# Substitutions in a minibinder against a UspA-related protein

The target is the universal stress protein UspA-related nucleotide-binding protein from Acidithiobacillaceae.

Target sequence: MFHRILLAADGSAASEAAVHEAFQLAQHSSEALHIVTVVDVYGAYYATPESIRFLQAEGHKLLQDLQTRAQSKGISVQTRLLETDVGGKHISDILLAEAERVQAQLIVVGSHGWRGMRKLLIGSVAQAVCQQAHCSVLVARS

Starting minibinder: MARDPFDDPDFYEIELREADPDNPLLLAVKKSPRYKELKKRYGFELFLSEDGEVAAVAPDGRFIVFRLD

This is the structural model for those sequences.
Amino acid sequence: MFHRILLAADGSAASEAAVHEAFQLAQHSSEALHIVTVVDVYGAYYATPESIRFLQAEGHKLLQDLQTRAQSKGISVQTRLLETDVGGKHISDILLAEAERVQAQLIVVGSHGWRGMRKLLIGSVAQAVCQQAHCSVLVARS
Amino acid sequence: MARDPFDDPDFYEIELREADPDNPLLLAVKKSPRYKELKKRYGFELFLSEDGEVAAVAPDGRFIVFRLD
């Protein structure tokens, strides 16, 4: 089974499906589940320092909620808030770098749903992670 | 922040195909302990993407782009 799992969460419904999958898999893991969220602070043409702090606080609140929920199920977790930067890196690049840093065997992300006839619709972040990751990627169904 | 997929130009379709049964990556994944347990526990089946990646897909549509480590 997978033992080093990175969960990417953003508080959406698709993200909630990914949380559920990651928690199920982590119950069979000997290592901590890594939970990350990426805050887009550099989209900031419209951002003030106050709006950036709000986004950071919402990210920390999400991670704290997920940590509490994981602990109630006996799952050891490590959480990390990640931020975009002025270098213009995509959210997927940030997730991929974190997966390398923690030597993840599996990255868990959400999707927007299933289309019949063996077709899936996924967002650009999930697509880029699927294409570029050196480890397995689980795309959860919402 | 989720967008309606029909209004978002950044949405992608992944098309899955039945694999050539002799594909070397498919054969290697079939032998892996991780895939065998995923199939037994969750019913994953193997496909190839258009790009030649191995995808394990559960009956409920969740999927894993599978890589050997």

Every structure and binding outcome described here comes from computation, not measurement.

## 1. F11H

Q: Binder loop residue F11 rests against target H112. What happens with histidine, a smaller, more polar ring?

A: The substitution is predicted to be tolerated, and the starting design remains the parent. H11 lies against target L121 instead, suggesting that this position does not need a phenyl ring.

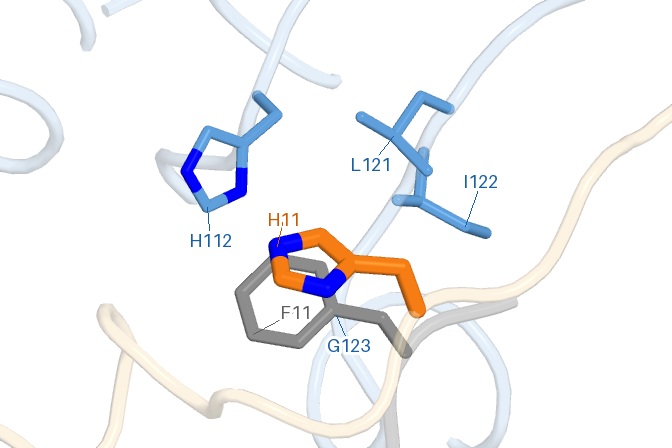
F11H, with the old side chain gray, the new one orange, and target H112, L121, I122 and G123 blue. In every panel, a dashed line is a polar contact in that particular model; the discussion ignores those that don't recur across predictions.

## 2. V65A

Q: In the binder's fourth strand, V65 touches target C130 and pairs through its backbone with target V137. What does trimming it to alanine do?

A: Predicted affinity is higher, and this variant becomes the parent. A65 keeps both contacts, while binder L16 and G61 reach target W114 and binder Y42 meets target L25. A smaller side chain may let the surfaces settle together.

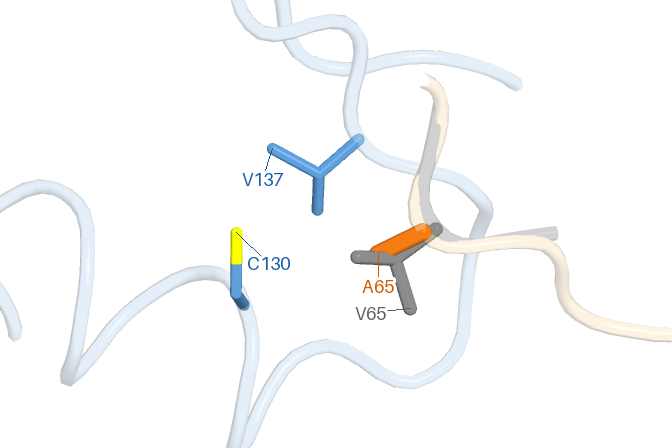
V65A beside target C130 and V137.

## 3. F11G, E13I, R34E

Q: In this parent, binder F11 and E13 touch target L121, E13 forms salt bridges with target R115 and K119, and binder R34, in the second helix, meets target F2. What if all three change?

A: The variant is a far poorer predicted binder and is set aside. No reliable complex emerges. Losing the salt bridges may matter in this setting, but the substitutions' effects cannot be separated.

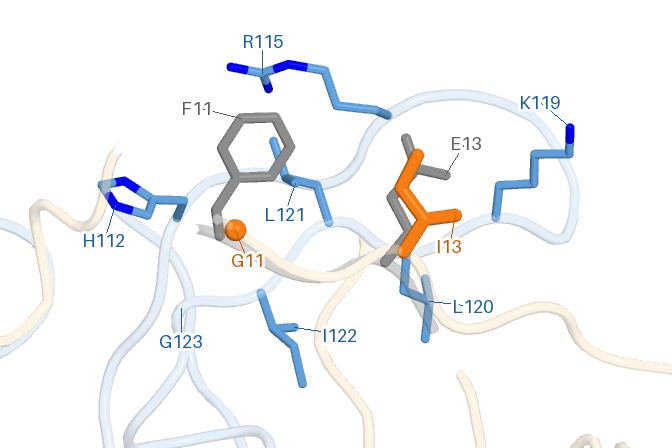
E13I and F11G near target R115, K119 and L121.

## 4. F6Q, Y12L, A65W

Q: Binder F6 grazes target V109, G110 and H112. Binder Y12 pairs with target I122 and lies along G123, S124 and Q127, while binder A65 sits against target C130. How do glutamine, leucine and tryptophan fare here?

A: They are expected to reduce affinity sharply, so the parent stays. The model cannot place the binder with confidence. Since shrinking position 65 helped, tryptophan may crowd it, though the other changes could contribute.

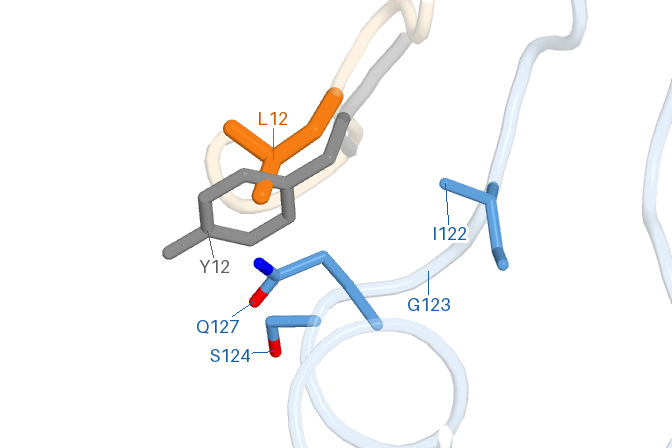
Y12L beside target I122, G123, S124 and Q127.

## 5. P5F, Y12E, L16F

Q: Binder loop residue P5 touches target D10. In the binder's first strand, Y12 lies along target G123, S124 and Q127, and L16 against target W114 and R118. What follows from two phenylalanines and a glutamate?

A: Predicted affinity is much lower, and the variant is dropped. F5 reaches target A9, V38, I91 and V125, but E12 loses the packing with target G123 and S124, and F16 trades target W114 for L120. Backbone pairing survives, so side-chain fit may be the problem.

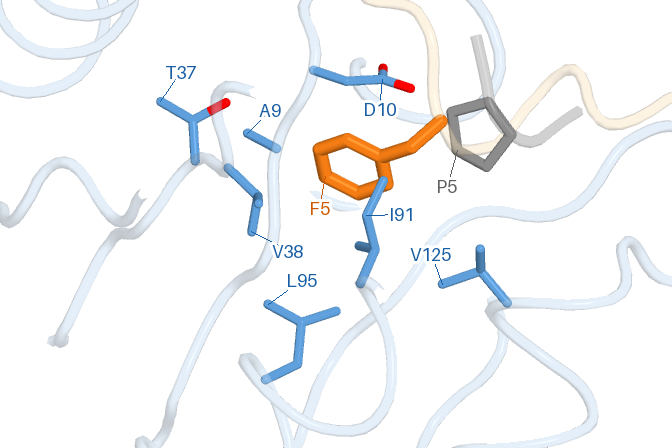
P5F among target A9, D10, V38, I91 and V125.

## 6. D4M, D7N, R17A, E18F

Q: Binder D4 sits near the similarly charged target D10, binder D7 has no lasting partner, and binder R17 and E18 only brush target R118. What does removing these four charges do?

A: It is predicted to be severely damaging, and the parent is kept. No dependable binding arrangement is found. The sparse original contacts do not explain the loss.

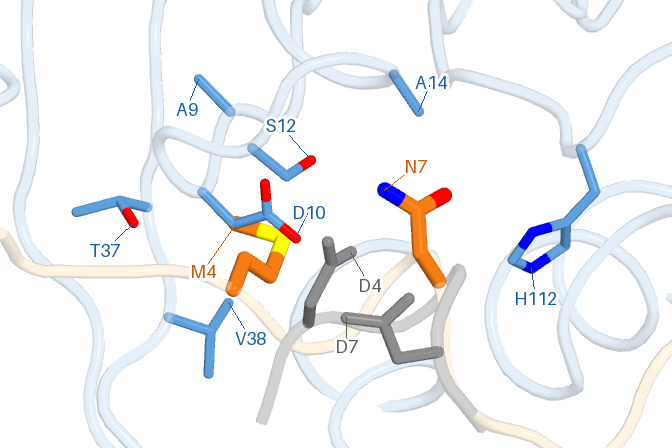
D4M and D7N laid onto the parent's pose, near target D10, S12 and H112.

## 7. D60Y, F63Q, D69N

Q: Binder F63, in the fourth strand, nestles against target W114, L120 and V139. In the binder's loops, D60 hydrogen-bonds through its backbone to target R141, and D69 skims target Q105, H134 and C135. How does replacing all three turn out?

A: This is a much poorer predicted binder and is not kept. Its position on the target is uncertain. Polar glutamine in a hydrophobic patch is a plausible cause, although F63Q is not tested alone.

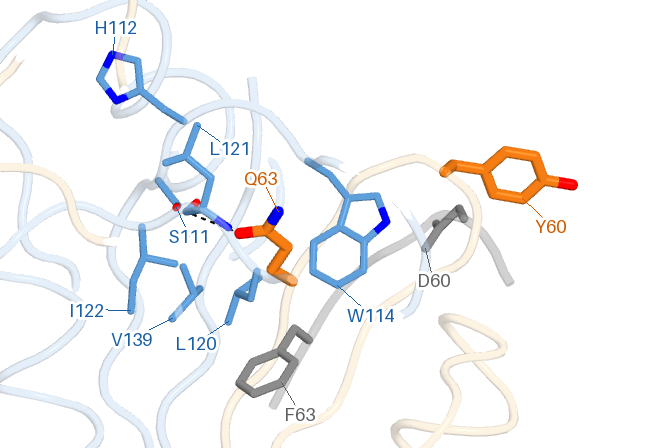
F63Q and D60Y with target W114, L120, I122 and V139.

## 8. Y42M

Q: Binder loop residue Y42 leans on target L25. How does flexible methionine compare with the aromatic ring?

A: It is expected to reduce affinity, so tyrosine stays. M42 makes only glancing contact with target E21, and neighbouring binder L38 and R41 lose their packing with target F2 and H28, respectively. The ring probably helps seat this region against the target's helix.

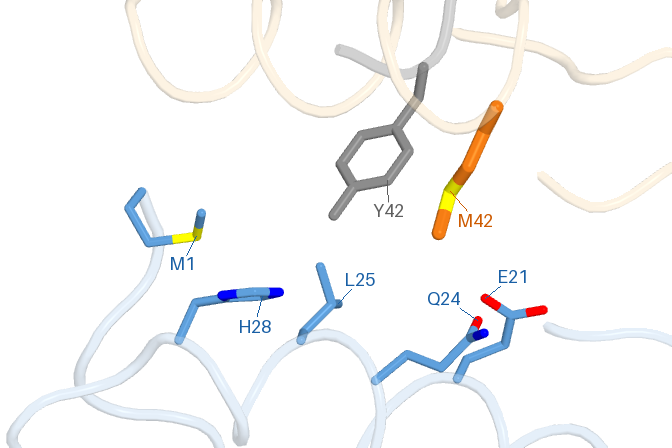
Y42M near target E21, Q24, L25 and H28.

## 9. F11G, R34E, R62S

Q: Binder F11 touches target L121, binder R34 touches target F2, and binder R62, in the fourth strand, forms a salt bridge with target E21. What happens when F11G and R34E come with R62S?

A: The combination is predicted to be advantageous and becomes the parent. G11 hardly meets the target. E34 contacts target M1 and F2 and hydrogen-bonds to the M1 backbone, while S62 bonds to the backbone of target R141. Binder Y42 gains a hydrogen bond to target E21, perhaps freed by the departing arginine. Comparison with variant 3 shows that the same two substitutions can fare very differently with another companion.

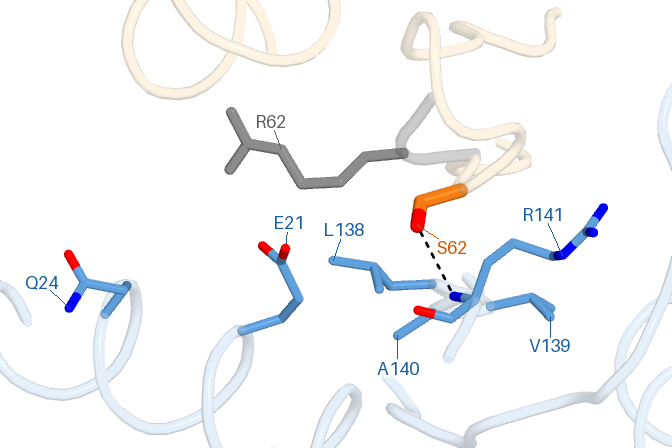
R62S near target E21, V139 and R141.

## 10. L16M

Q: Binder L16 pairs with the backbone of target R118 and presses against R118 and L120. What does an unbranched side chain of similar size do?

A: Predicted affinity is far lower, and leucine is retained. M16 keeps the pairing and target L120 but no longer packs against R118, and binder E45 loses its salt bridge with target R115. Leucine's branched shape seems to matter beyond its hydrophobicity.

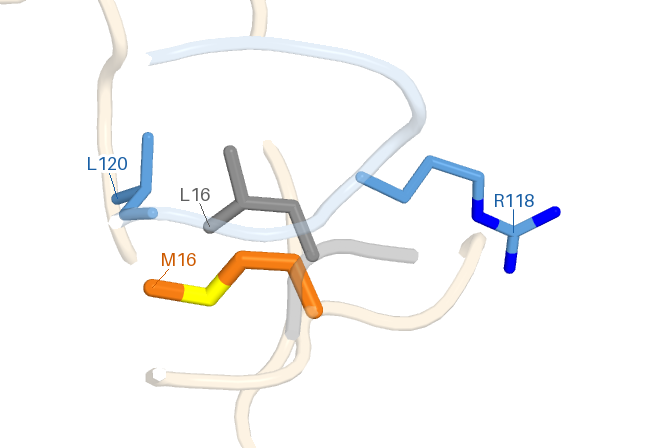
L16M beside target R118 and L120.

## 11. R41F

Q: Binder loop residue R41 now forms a salt bridge with target E21. What comes of exchanging its charge for an aromatic ring?

A: The result is a poorer predicted binder, so arginine stays. F41 only brushes target H28, and binder P5 and F6 lose contact with target D10. The likely cost is the salt bridge, which phenylalanine cannot supply.

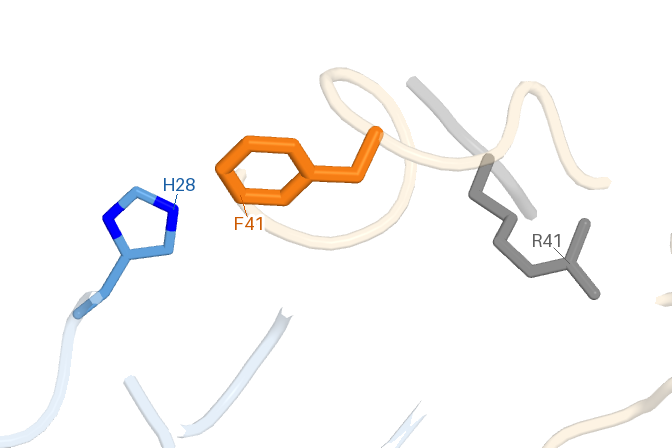
R41F near target H28, with the parent laid onto the variant's pose.

## 12. Y42M

Q: In the current parent, binder Y42 hydrogen-bonds to target E21 and touches target L138. How does methionine fare in these surroundings?

A: It is predicted to be strongly damaging and is again discarded. No convincing complex is modelled. Methionine lacks both ring and hydroxyl, and the hydrogen bond now at stake may explain the larger penalty than in variant 8.

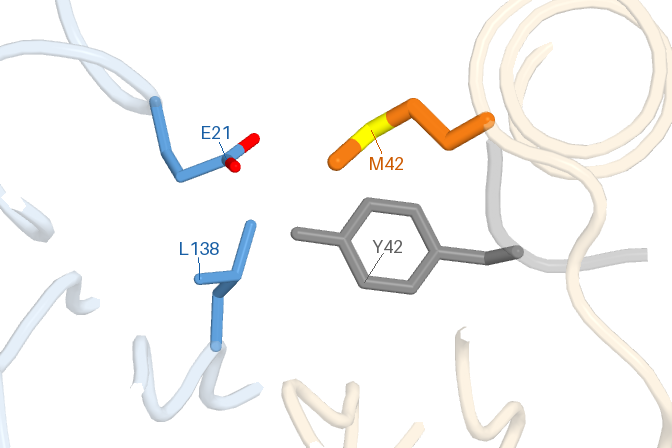
Y42M laid onto the parent's pose, with target E21 and L138.

## 13. E13D, I14V, E34D, L68R

Q: Binder E13 forms a salt bridge with target K119, binder I14 touches target I122, binder E34 holds target M1 and F2, and binder L68 grazes target S136. What if the first three shorten and the last becomes arginine?

A: Predicted affinity is lower, and the parent stands. The binder shifts: D13 pairs with target R115, D34 trades target M1 for S136, and R68 reaches target Q131, while V14 keeps its contacts. Binder R67 loses hydrogen bonds to target C130 and A133, and binder E45 loses target R115. These losses may outweigh the gains.

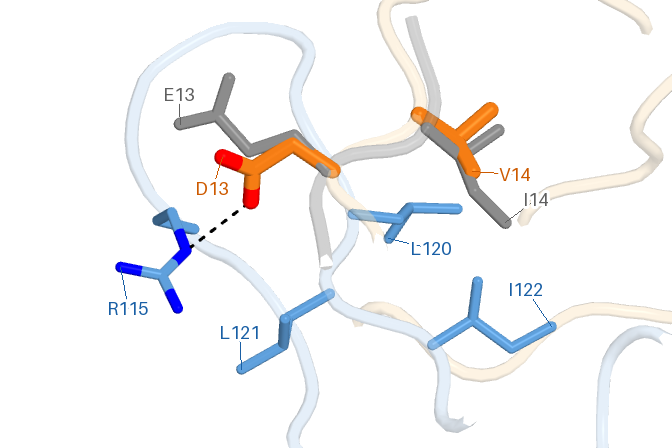
I14V and E13D near target R115, L120 and I122, with the parent laid onto the variant's pose.

## 14. A55T

Q: A55, in the binder's third strand, makes no consistent contact with the target. What does threonine do here?

A: It is expected to enhance affinity and is carried forward. T55 has no regular target partner either, though binder E18 gains a salt bridge with target R118. Threonine suits β-strands and might steady the sheet, but local contacts do not explain the gain.

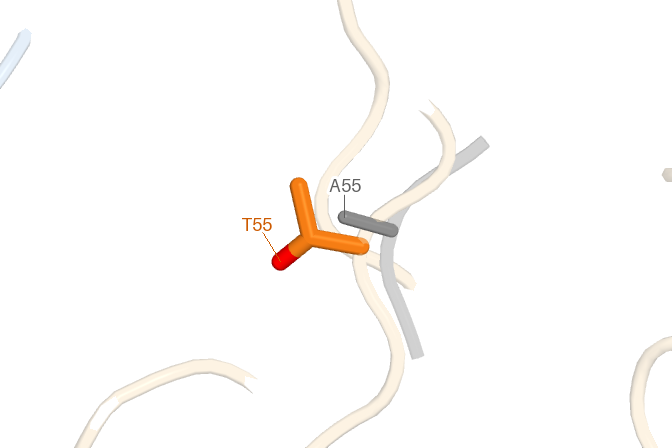
A55T, with no target residue close enough to be drawn.

## 15. R3S, P5Y, E13R, Y42F

Q: Binder R3 has no stable partner, and binder P5 touches target D10 and I91. Binder E13 pairs with target K119, and binder Y42 hydrogen-bonds to target E21. How do these four substitutions fare together?

A: They give a far poorer predicted binder, and none is kept. S3 skims the target, and Y5 bonds to the backbones of target A9 and V38. However, R13 puts positive charge beside target K119, and F42 touches target Q24 without the bond to E21. Repulsion and the missing hydroxyl may both contribute.

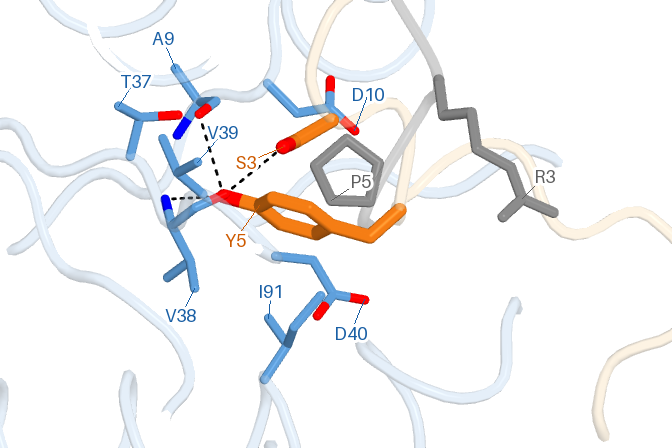
P5Y and R3S near target A9, D10, V38 and I91.

## 16. A2R, Y12R, E13I, I64V

Q: Binder A2 has no lasting contact. In the binder's strands, Y12 lies on target S124 and Q127, E13 pairs with target K119, and I64 touches target F2 and L138. What results from changing all four?

A: Predicted affinity is higher, making this the new parent. R2 stays free, R12 preserves tyrosine's contacts, I13 rests against target K119, and V64 keeps target L138. Arginine's long stem may stand in for the ring, and isoleucine may suit lysine's hydrocarbon chain. No single substitution can be credited, but the salt bridge at position 13 is dispensable here.

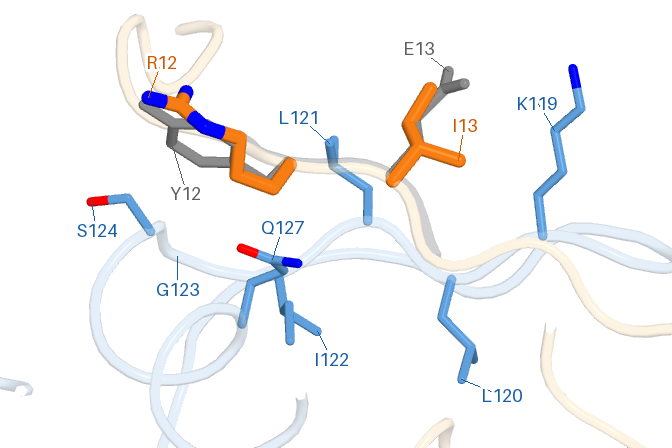
Y12R and E13I along target K119, I122, S124 and Q127.

## 17. D10F

Q: Binder loop residue D10 shares a backbone hydrogen bond with target S124. What does phenylalanine change?

A: Predicted affinity is about the same, and the parent is retained. F10 makes no persistent target contact, while binder F6 gains target I91. The lost bond is apparently minor or compensated.

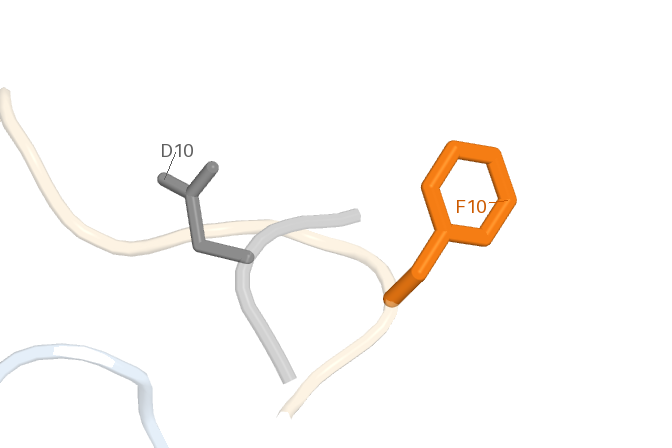
D10F, with the parent laid onto the variant's pose and no target residue near enough to show.

## The final design and what the target wants

The best design is variant 16, a far better predicted binder than the start. It carries A2R, F11G, Y12R, E13I, R34E, A55T, R62S, I64V and V65A.

Final sequence: MRRDPFDDPDGRIIELREADPDNPLLLAVKKSPEYKELKKRYGFELFLSEDGEVTAVAPDGSFVAFRLD

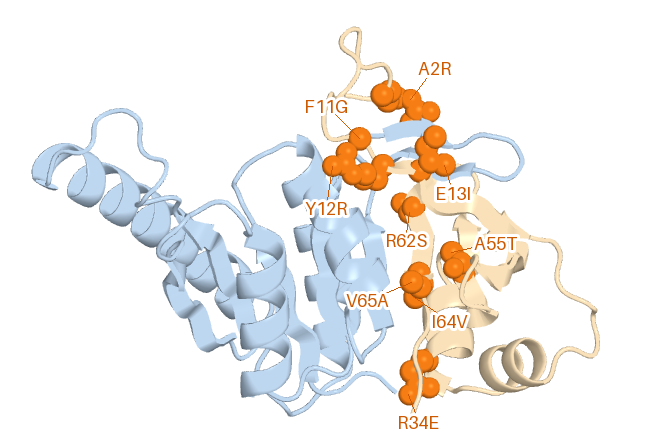
The final complex, with the target pale blue, the binder pale orange, and side chains that differ from the start as orange spheres.

The predictions favor a binder that pairs backbones with two stretches of the target. Binder positions 12, 14 and 16 pair with target I122, L120 and R118, and positions 63 and 65 with target V139 and V137. Single substitutions support leucine at 16 and a small side chain at 65. Combined substitutions suggest, less firmly, a hydrophobic ring at 63, tyrosine or arginine at 12, and glutamate or, in some settings, isoleucine at 13.

Beside these strands, the predictions favor arginine at 41 and tyrosine at 42 as partners for target E21. In the final model, binder E18 and E45 complement target R118 and R115, while binder E34, S62 and R67 hydrogen-bond to the target's backbone. Threonine is favored at 55, probably for an indirect reason, and positions 10 and 11 appear permissive.

The predictions argue against methionine at 16 or 42 and phenylalanine at 41. Bulk at 65, glutamine at 63, positive charge at 13 and aromatic rings at 5 also call for caution, although each appears only alongside other substitutions.